Student: The target is an MD-2-related lipid-recognition domain-containing protein from Spodoptera, and the binder is a 117-residue nanobody.

Target sequence: MLRVVAYVCALLALAHGQTTNVQSCTFHNGPLPINTYIEGCVNPPCVFPLRQDPVINIKFRAPHAVQRMTSFATAFLFVAIPYPLGEAAQTCNYLANSSCPLDEGEVVQYSLNMFIESTIPAGVSLPIEFRIVDDNNNALVCLRVPITTAAPLSSDMLAGSASGV

Starting nanobody: QLQLVESGGGLVQAGGSLRLSCTASGSAYRMGWFRQGPGKEREFVASIGVKDGETYYVDSVKGRFTISRDNAKNTLYLQMNSLKSEDTAVYYCAARVLSRGSQGWHWGKGTRVTVSS

Predicted starting complex, target first:
Amino acid sequence: MLRVVAYVCALLALAHGQTTNVQSCTFHNGPLPINTYIEGCVNPPCVFPLRQDPVINIKFRAPHAVQRMTSFATAFLFVAIPYPLGEAAQTCNYLANSSCPLDEGEVVQYSLNMFIESTIPAGVSLPIEFRIVDDNNNALVCLRVPITTAAPLSSDMLAGSASGV
Amino acid sequence: QLQLVESGGGLVQAGGSLRLSCTASGSAYRMGWFRQGPGKEREFVASIGVKDGETYYVDSVKGRFTISRDNAKNTLYLQMNSLKSEDTAVYYCAARVLSRGSQGWHWGKGTRVTVSS
């Protein structure tokens, strides 16, 4: 029995790929996704370099039929500050494995490239809540993750690719 | 800057096969196929990760369609077998790229597939 449980757990881990250790939302409501992977981050705080696009991958199950969805990001620096996602807020256009409308029970992979504006100070540590809601404002997912902003990637990493720098 | 050019569409009898191709002029981390049938919204068909080869399929095509990629030619394929009239649609090559301010699927112009009975 114990060996069978360990074997099943190992198989499930291999099937999921990489995972970021995110938290349940505390400000907003909504269930945790099946999996969250923010590229380059296993254990928060996740480093978000300015002028880069961290890729946030959210895998979740549709709890009911969904026609359309909207994604939101909220940063918590003294107060709740909405972070605009622009066109990426239109969740249905950012699914890796499906398209809307979704059927109940359908498992989807949402991938968001979130550009970090250079007007944001580097070296700031704060939690962000990411959530996805349907047309009826039902929360489909919510996750909370501490992040730290950082200076743009080092000149050594960028020097070979940057023109005119 | 990313350009996607589809080819291989046409008229085919039900039960037949067709192979779609898409050449890409740029970098993507995931590529795929969407389709739009008459009077319908564009729907997901299949996708493949460029680096890891991970594939996804919509249930209606599992076992009939195969997505693949030739990395050396930067070319995406969709092998469509056992075609049904319900597969009649314009098929769009699609790609996900890392770019500032744009994170959605980029689409080609599409190639028409018509399945006759």
């Amino acid at each position: 029995m114990l060996r069978v449980v360990a074997y099943v757990c190992a198989l499930l881990a291999l099937a999921h790929g990489q995972t970021t250790n995110v938290q349940s939302c505390t400000f907003h409501n909504g269930p945790l996704p099946i999996n969250t992977y923010i590229e380059g981050c296993v254990n928060p705080p996740c480093v978000f370099p300015l002028r880069q696009d961290p890729v946030i991958n959210i895998k979740f199950r549709a709890p009911h039929a969904v026609q359309r969805m909207t994604s939101f990001a909220t940063a918590f620096l003294f107060v709740a500050i909405p972070y605009p996602l622009g066109e990426a807020a239109q969740t249905c256009n950012y699914l890796a494995n499906s398209s809307c409308p979704l059927d109940e029970g359908e498992v989807v992979q949402y991938s968001l490239n979130m550009f970090i504006e250079s007007t944001i100070p580097a070296g700031v540590s704060l939690p962000i809540e990411f959530r996805i809601v349907d047309d009826n404002n039902n929360a489909l997912v919510c996750l909370r993750v501490p992040i730290t902003t950082a200076a743009p990637l080092s000149s050594d990493m960028l020097a070979g690719s940057a023109s005119g720098v | 800057q990313l350009q996607l050019v589809e080819s291989g569409g046409g008229l085919v009898q039900a039960g037949g096969s067709l192979r779609l191709s898409c050449t890409a002029s740029g970098s993507a981390y995931r590529m795929g196929w969407f389709r739009q049938g008459p009077g319908k919204e564009r729907e997901f068909v299949a996708s493949i990760g460029v680096k890891d080869g991970e594939t996804y399929y919509v249930d209606s095509v599992k076992g009939r369609f195969t997505i693949s990629r030739d990395n050396a030619k930067n070319t995406l394929y969709l092998q469509m077998n056992s075609l049904k009239s319900e597969d009649t649609a314009v098929y769009y090559c699609a790609a996900r790229v890392l770019s500032r301010g744009s994170q959605g699927w980029h689409w080609g112009k599409g190639t028409r597939v018509t399945v006759s009975s």

How does this design sit on the target?

Tutor: All the structures and outcomes here are computed predictions, untested by experiment. Numbering runs sequentially along each chain and follows no antibody scheme.

The nanobody mainly covers the target loop from Tyr94 to Ser99. Its Arg30, Phe44 and Tyr56 rest against that loop, while its Ser47, Arg96 and Trp105 hydrogen-bond to the loop's backbone. Its Tyr29, Val97 and Gln103 form hydrogen bonds with target Asn113, and its Arg100 lies against target Phe115.

Student: Taking that as the parent sequence, is the binder swap Y29T harmful or helpful?

Tutor: Helpful, according to the prediction. Tyr29 hydrogen-bonds to target Asn113, whereas the shorter threonine makes no lasting contact, so the contacts don't explain the gain. This mutant becomes the parent sequence.

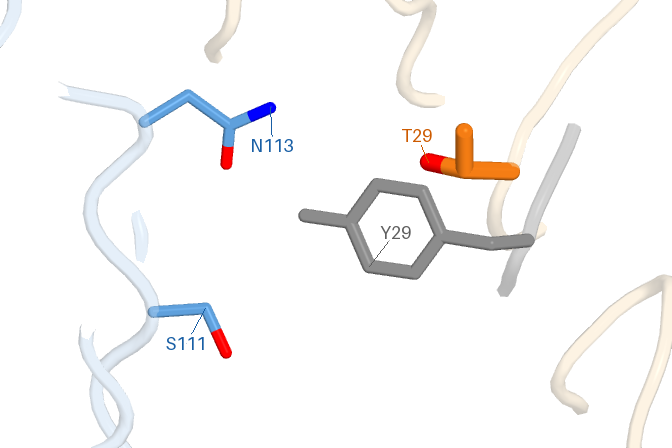
Y29T near target Ser111 and Asn113, with the old side chain gray, the new one orange and target residues blue. Dashes in these pictures mark polar contacts in a single prediction; the description keeps to bonds found in a majority of the models.

Student: Does Y56W with G101N improve affinity?

Tutor: No, predicted affinity drops, and the parent sequence stays. Tyr56 lies against target Ala96, Asn97 and Gln109, but tryptophan keeps only Asn97. Binder position 101 has no stable contact either way. The larger ring may fit less well, though the two swaps aren't separated.

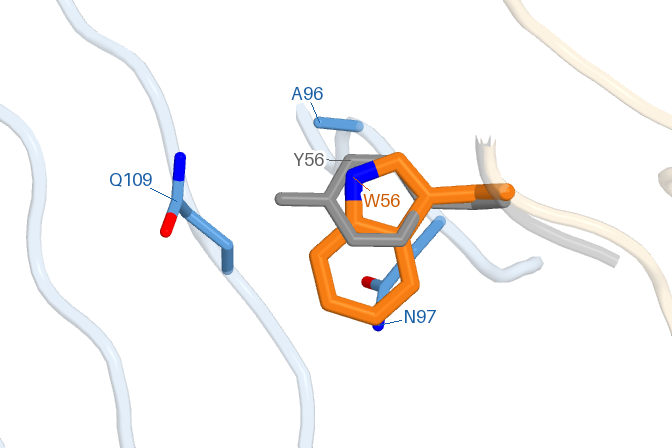
Y56W beside target Ala96, Asn97 and Gln109.

Student: Is binding preserved in the S27N mutant?

Tutor: Preserved and improved, as modelled, so Asn27 is carried forward. Ser27 only grazes target Val165, and asparagine has no regular partner. Elsewhere, binder Trp105 gains a backbone hydrogen bond to target Asn93, which suggests an indirect benefit.

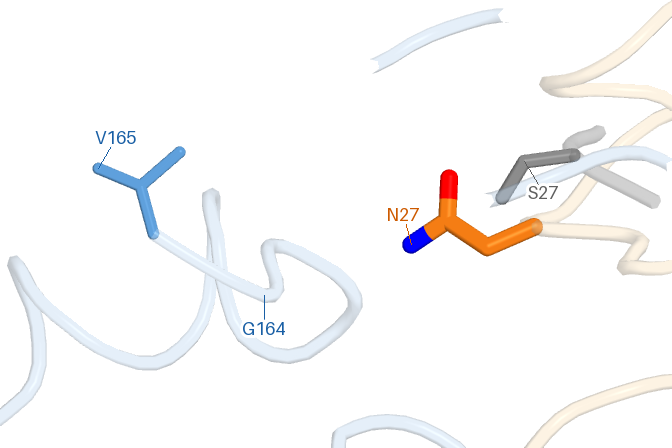
S27N with target Gly164 and Val165.

Student: Is R96L with S99G bad news for binding?

Tutor: No, the prediction is good news, and both join the parent sequence. Arg96 hydrogen-bonds to target Tyr94 and Ser111; leucine gives up those bonds but still rests against Tyr94. Binder Ser99 has no lasting contact, while glycine brushes target Asp53 and Asn113. Binder Leu98 now settles against target Val55 and Tyr94, although the binder's Gln103 and Trp105 lose their bonds to target Asn113 and Asn93, respectively. Better nonpolar packing may outweigh the lost bonds, but neither swap can take the credit alone.

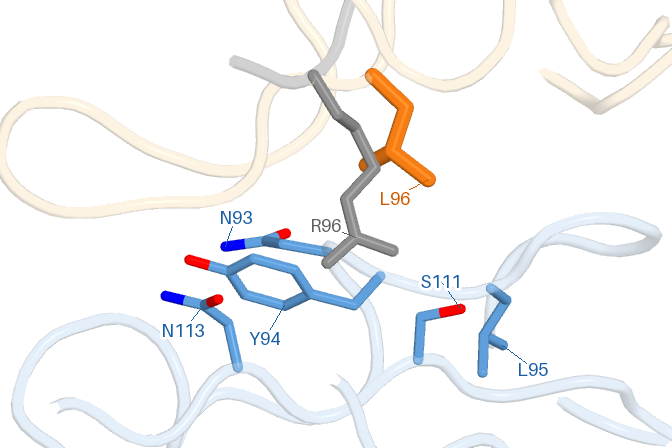
R96L among target Asn93, Tyr94, Leu95, Ser111 and Asn113.

Student: Does S47K harm or help?

Tutor: It harms predicted binding greatly and is dropped. The small hydroxyl of Ser47 bonds to the backbone of target Ala96. With lysine, the nanobody can't be placed reliably. A long, charged side chain probably doesn't fit where the two proteins come so close.

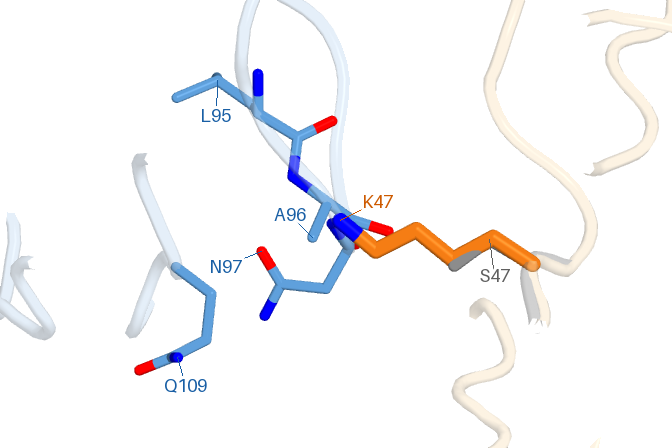
S47K overlaid on the parent sequence's pose, with target Leu95, Ala96, Asn97 and Gln109.

Student: Can you tell me whether Q103K with G104V raises affinity?

Tutor: Computed affinity falls sharply, so neither is kept. In the parent sequence, Gln103 leans on target Tyr94, and Gly104 skims target Asn93 and Tyr94. The mutant has no trustworthy pose to inspect. Valine could crowd the loop or restrict a backbone that needs glycine's freedom, but the lysine could also be responsible.

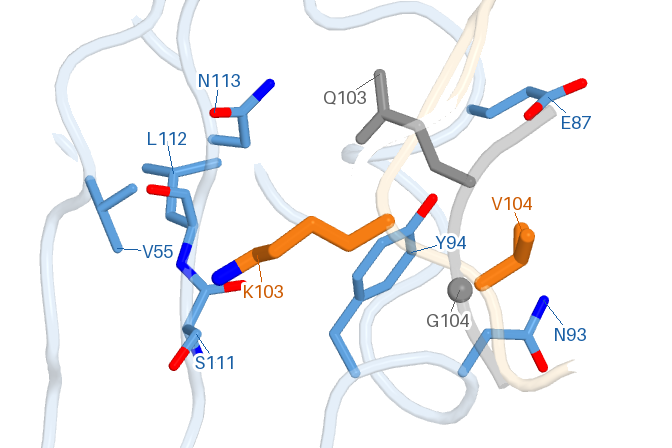
Q103K and G104V overlaid on the parent sequence's pose, near target Glu87, Asn93, Tyr94 and Asn113.

Student: Does binding hold up with R100Y and S102D?

Tutor: Yes, it is predicted to be essentially preserved, and the parent sequence is unchanged. Arg100 lies against target Phe115 and Ser102 just reaches target Glu87, while neither replacement holds a contact. Those contacts seem to contribute little, unless the swaps offset each other.

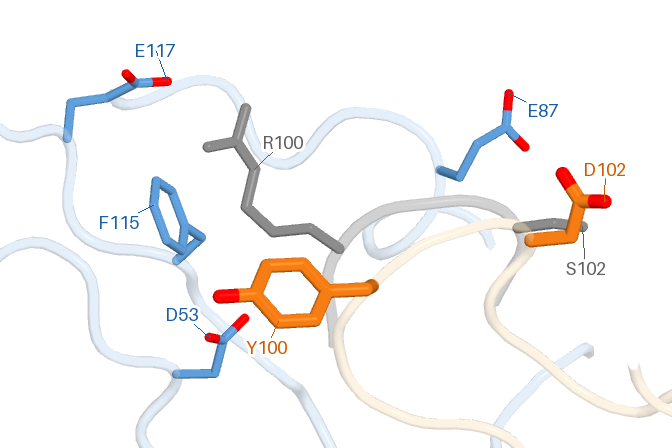
R100Y and S102D with target Asp53, Glu87, Phe115 and Glu117.

Student: Is R30K bad news?

Tutor: Yes, very bad news for modelled binding, so Arg30 stays. Both side chains rest on target Ala96. However, binder Tyr56 loses target Ala96 and Gln109, and binder Leu96 loses target Tyr94, while binder Gln103 gains a backbone hydrogen bond to that tyrosine. Since the charge is the same, arginine's broad, flat tip may help seat the surrounding interface.

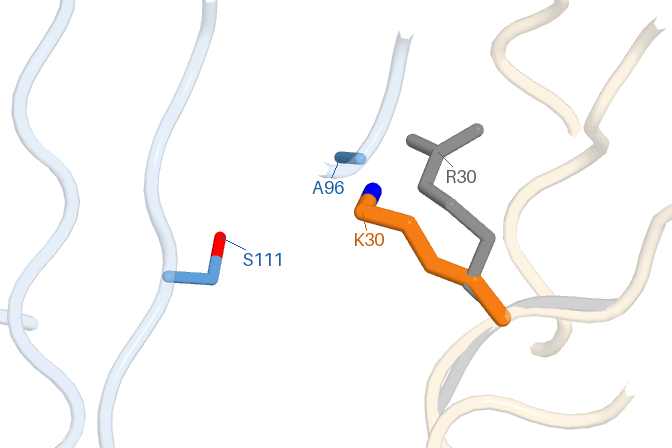
R30K near target Ala96 and Ser111.

Student: Is W105F helpful or harmful?

Tutor: Very harmful in the prediction, and it isn't kept. In the parent sequence, Trp105 pairs backbone to backbone with target Asn93 and also bonds to the backbone of target Leu95. The mutant's placement is uncertain. Phenylalanine is smaller and lacks tryptophan's ring NH, so the loss may reflect both shape and hydrogen bonding.

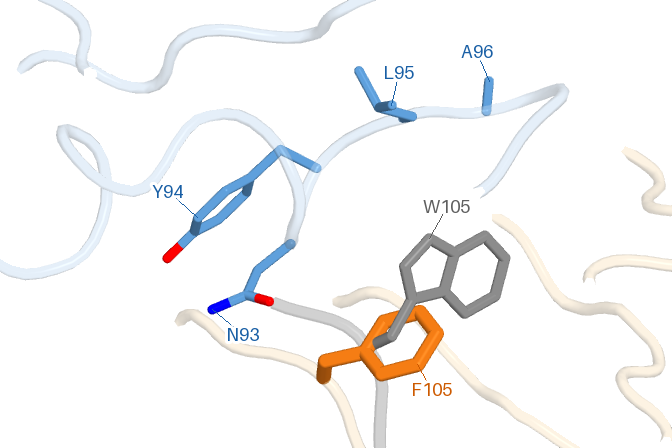
W105F overlaid on the parent sequence's pose, beside target Asn93 through Ala96.

Student: Do L98F and G104Y together improve affinity?

Tutor: No, expected affinity drops steeply, and both are discarded. Leu98 fits against target Val55, Tyr94 and Asn113, with Gly104 close to that same tyrosine. No dependable pose emerges for the mutant. Either new ring might overfill the space there.

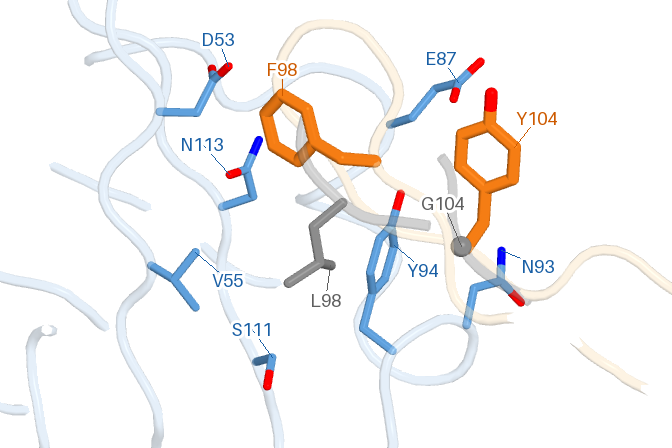
L98F and G104Y overlaid on the parent sequence's pose, near target Val55, Asn93, Tyr94 and Asn113.

Student: Is binding preserved with S47W and W105Y?

Tutor: No, predicted binding is greatly reduced, so the parent sequence stands. Ser47 and Trp105 both grip the target loop's backbone, and without them the binding arrangement is unresolved. Tryptophan may be too bulky at 47, and tyrosine puts its hydrogen-bond donor in a different place at 105. Their separate costs are unknown.

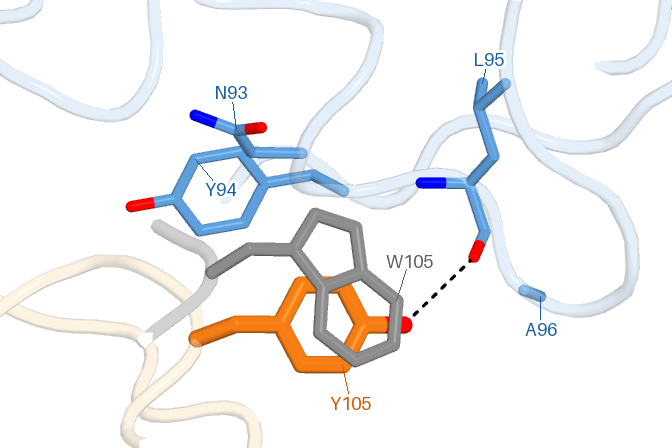
W105Y with target Asn93, Tyr94, Leu95 and Ala96.

Student: Is G99K with G104M bad for binding?

Tutor: Yes, the computed result is far worse, and both glycines stay. Gly99 lightly touches target Asp53 and Asn113, as Gly104 does target Asn93 and Tyr94. The mutant can't be positioned with confidence. Each mutant replacing Gly104 fares badly, suggesting a need for glycine, though each also carries another swap.

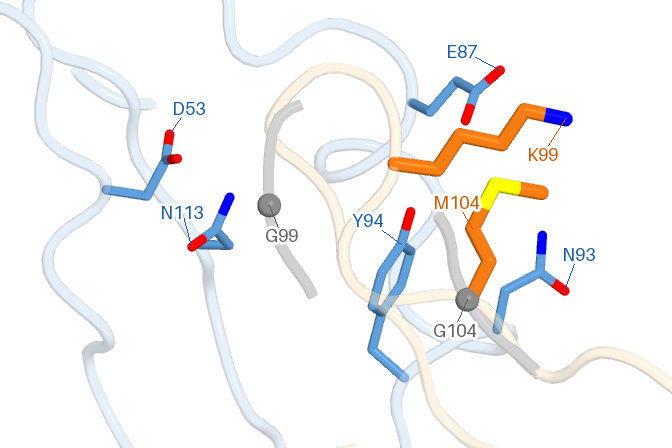
G99K and G104M overlaid on the parent sequence's pose, near target Asp53, Asn93, Tyr94 and Asn113.

Student: Is G101S harmful or helpful?

Tutor: Neither, going by the prediction, so Gly101 remains. Neither residue keeps in contact with the target. Binder Gln103 gains a hydrogen bond to target Tyr94, without an evident benefit.

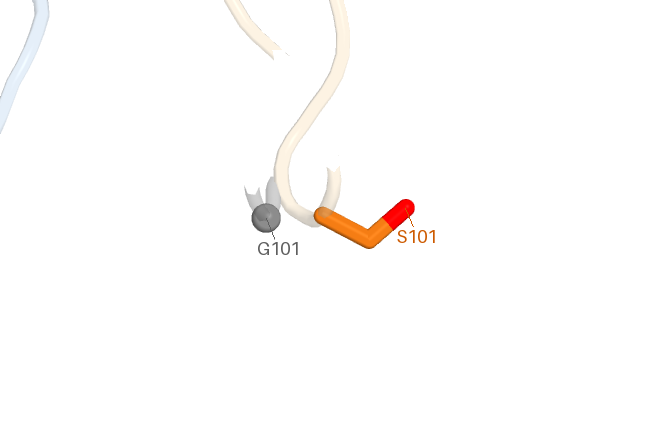
G101S, with no target residue near enough to draw.

Student: Does T29Y improve affinity?

Tutor: Yes, predicted affinity improves, and tyrosine enters the parent sequence. Thr29 has no stable partner, whereas Tyr29 hydrogen-bonds to target Glu39 and Asn57 and rests on target Val55. Binder Leu98 also gains target Leu112, while binder Tyr56 loses its packing against target Gln109.

This reverses Y29T, but in the starting design the tyrosine reaches target Asn113 instead. The intervening swaps may let it use a better site, one suited to both its ring and its hydroxyl.

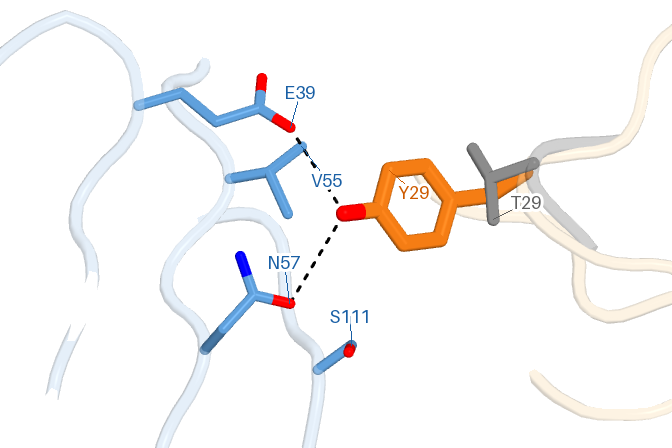
T29Y among target Glu39, Val55, Asn57 and Ser111.

Student: Is binding preserved in the R30L mutant?

Tutor: No, modelled binding is much reduced, and Arg30 is retained. Arginine lies against target Ala96, while leucine leaves no reliable pose. Taken with R30K, this suggests that neither nonpolar bulk nor positive charge alone replaces arginine's reach and shape.

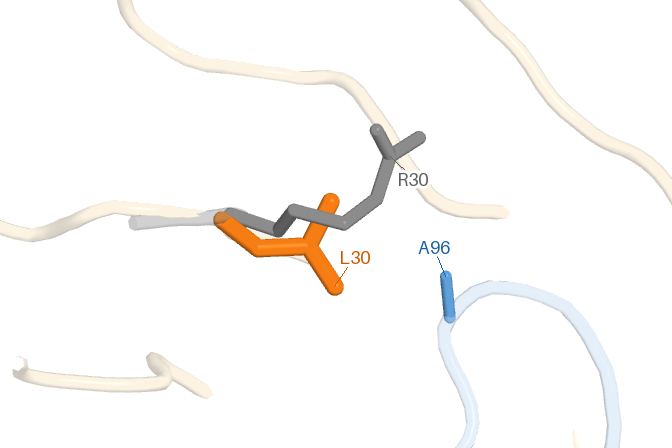
R30L overlaid on the parent sequence's pose, beside target Ala96.

Student: Which design ranks highest overall?

Tutor: The one carrying S27N, R96L and S99G, with Tyr29 as at the start. Its predicted binding is far better than the starting design's, and its interface is modelled with confidence.

Final nanobody: QLQLVESGGGLVQAGGSLRLSCTASGNAYRMGWFRQGPGKEREFVASIGVKDGETYYVDSVKGRFTISRDNAKNTLYLQMNSLKSEDTAVYYCAALVLGRGSQGWHWGKGTRVTVSS

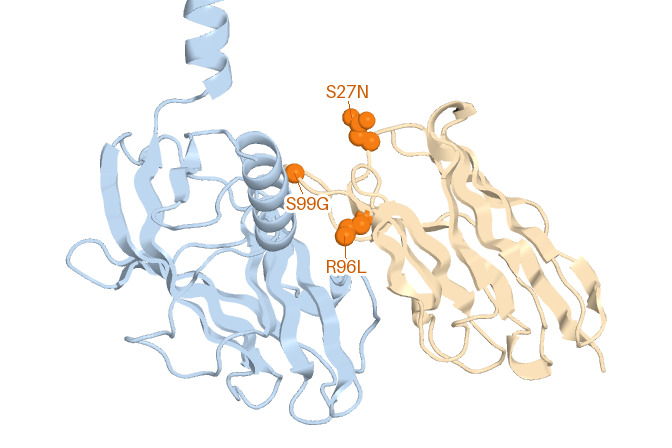
The final complex, with the target pale blue, the binder pale orange and the changes S27N, R96L and S99G as orange spheres.

Student: What does this target want from a binder?

Tutor: The predictions favor a close fit along the target's Asn93 to Ser99. On the binder, that means small, polar Ser47 and the indole of Trp105 bonding to the target backbone, with Arg30 and probably Tyr56 against target Ala96. Binder Phe44 also covers this stretch, though no mutant tests it.

Alongside, they favor nonpolar Leu96 and Leu98 on the binder against target Tyr94, accompanied by Gly99, whose backbone bonds to target Asn113 in the final design. In that setting, binder Tyr29 suits target Glu39, Val55 and Asn57. Binder Asn27 seems to help indirectly, and positions 100 to 102 look more tolerant.

They disfavor long or bulky side chains at binder position 47, even similar-looking replacements for Arg30 or Trp105, and, less certainly, any added bulk at Gly104.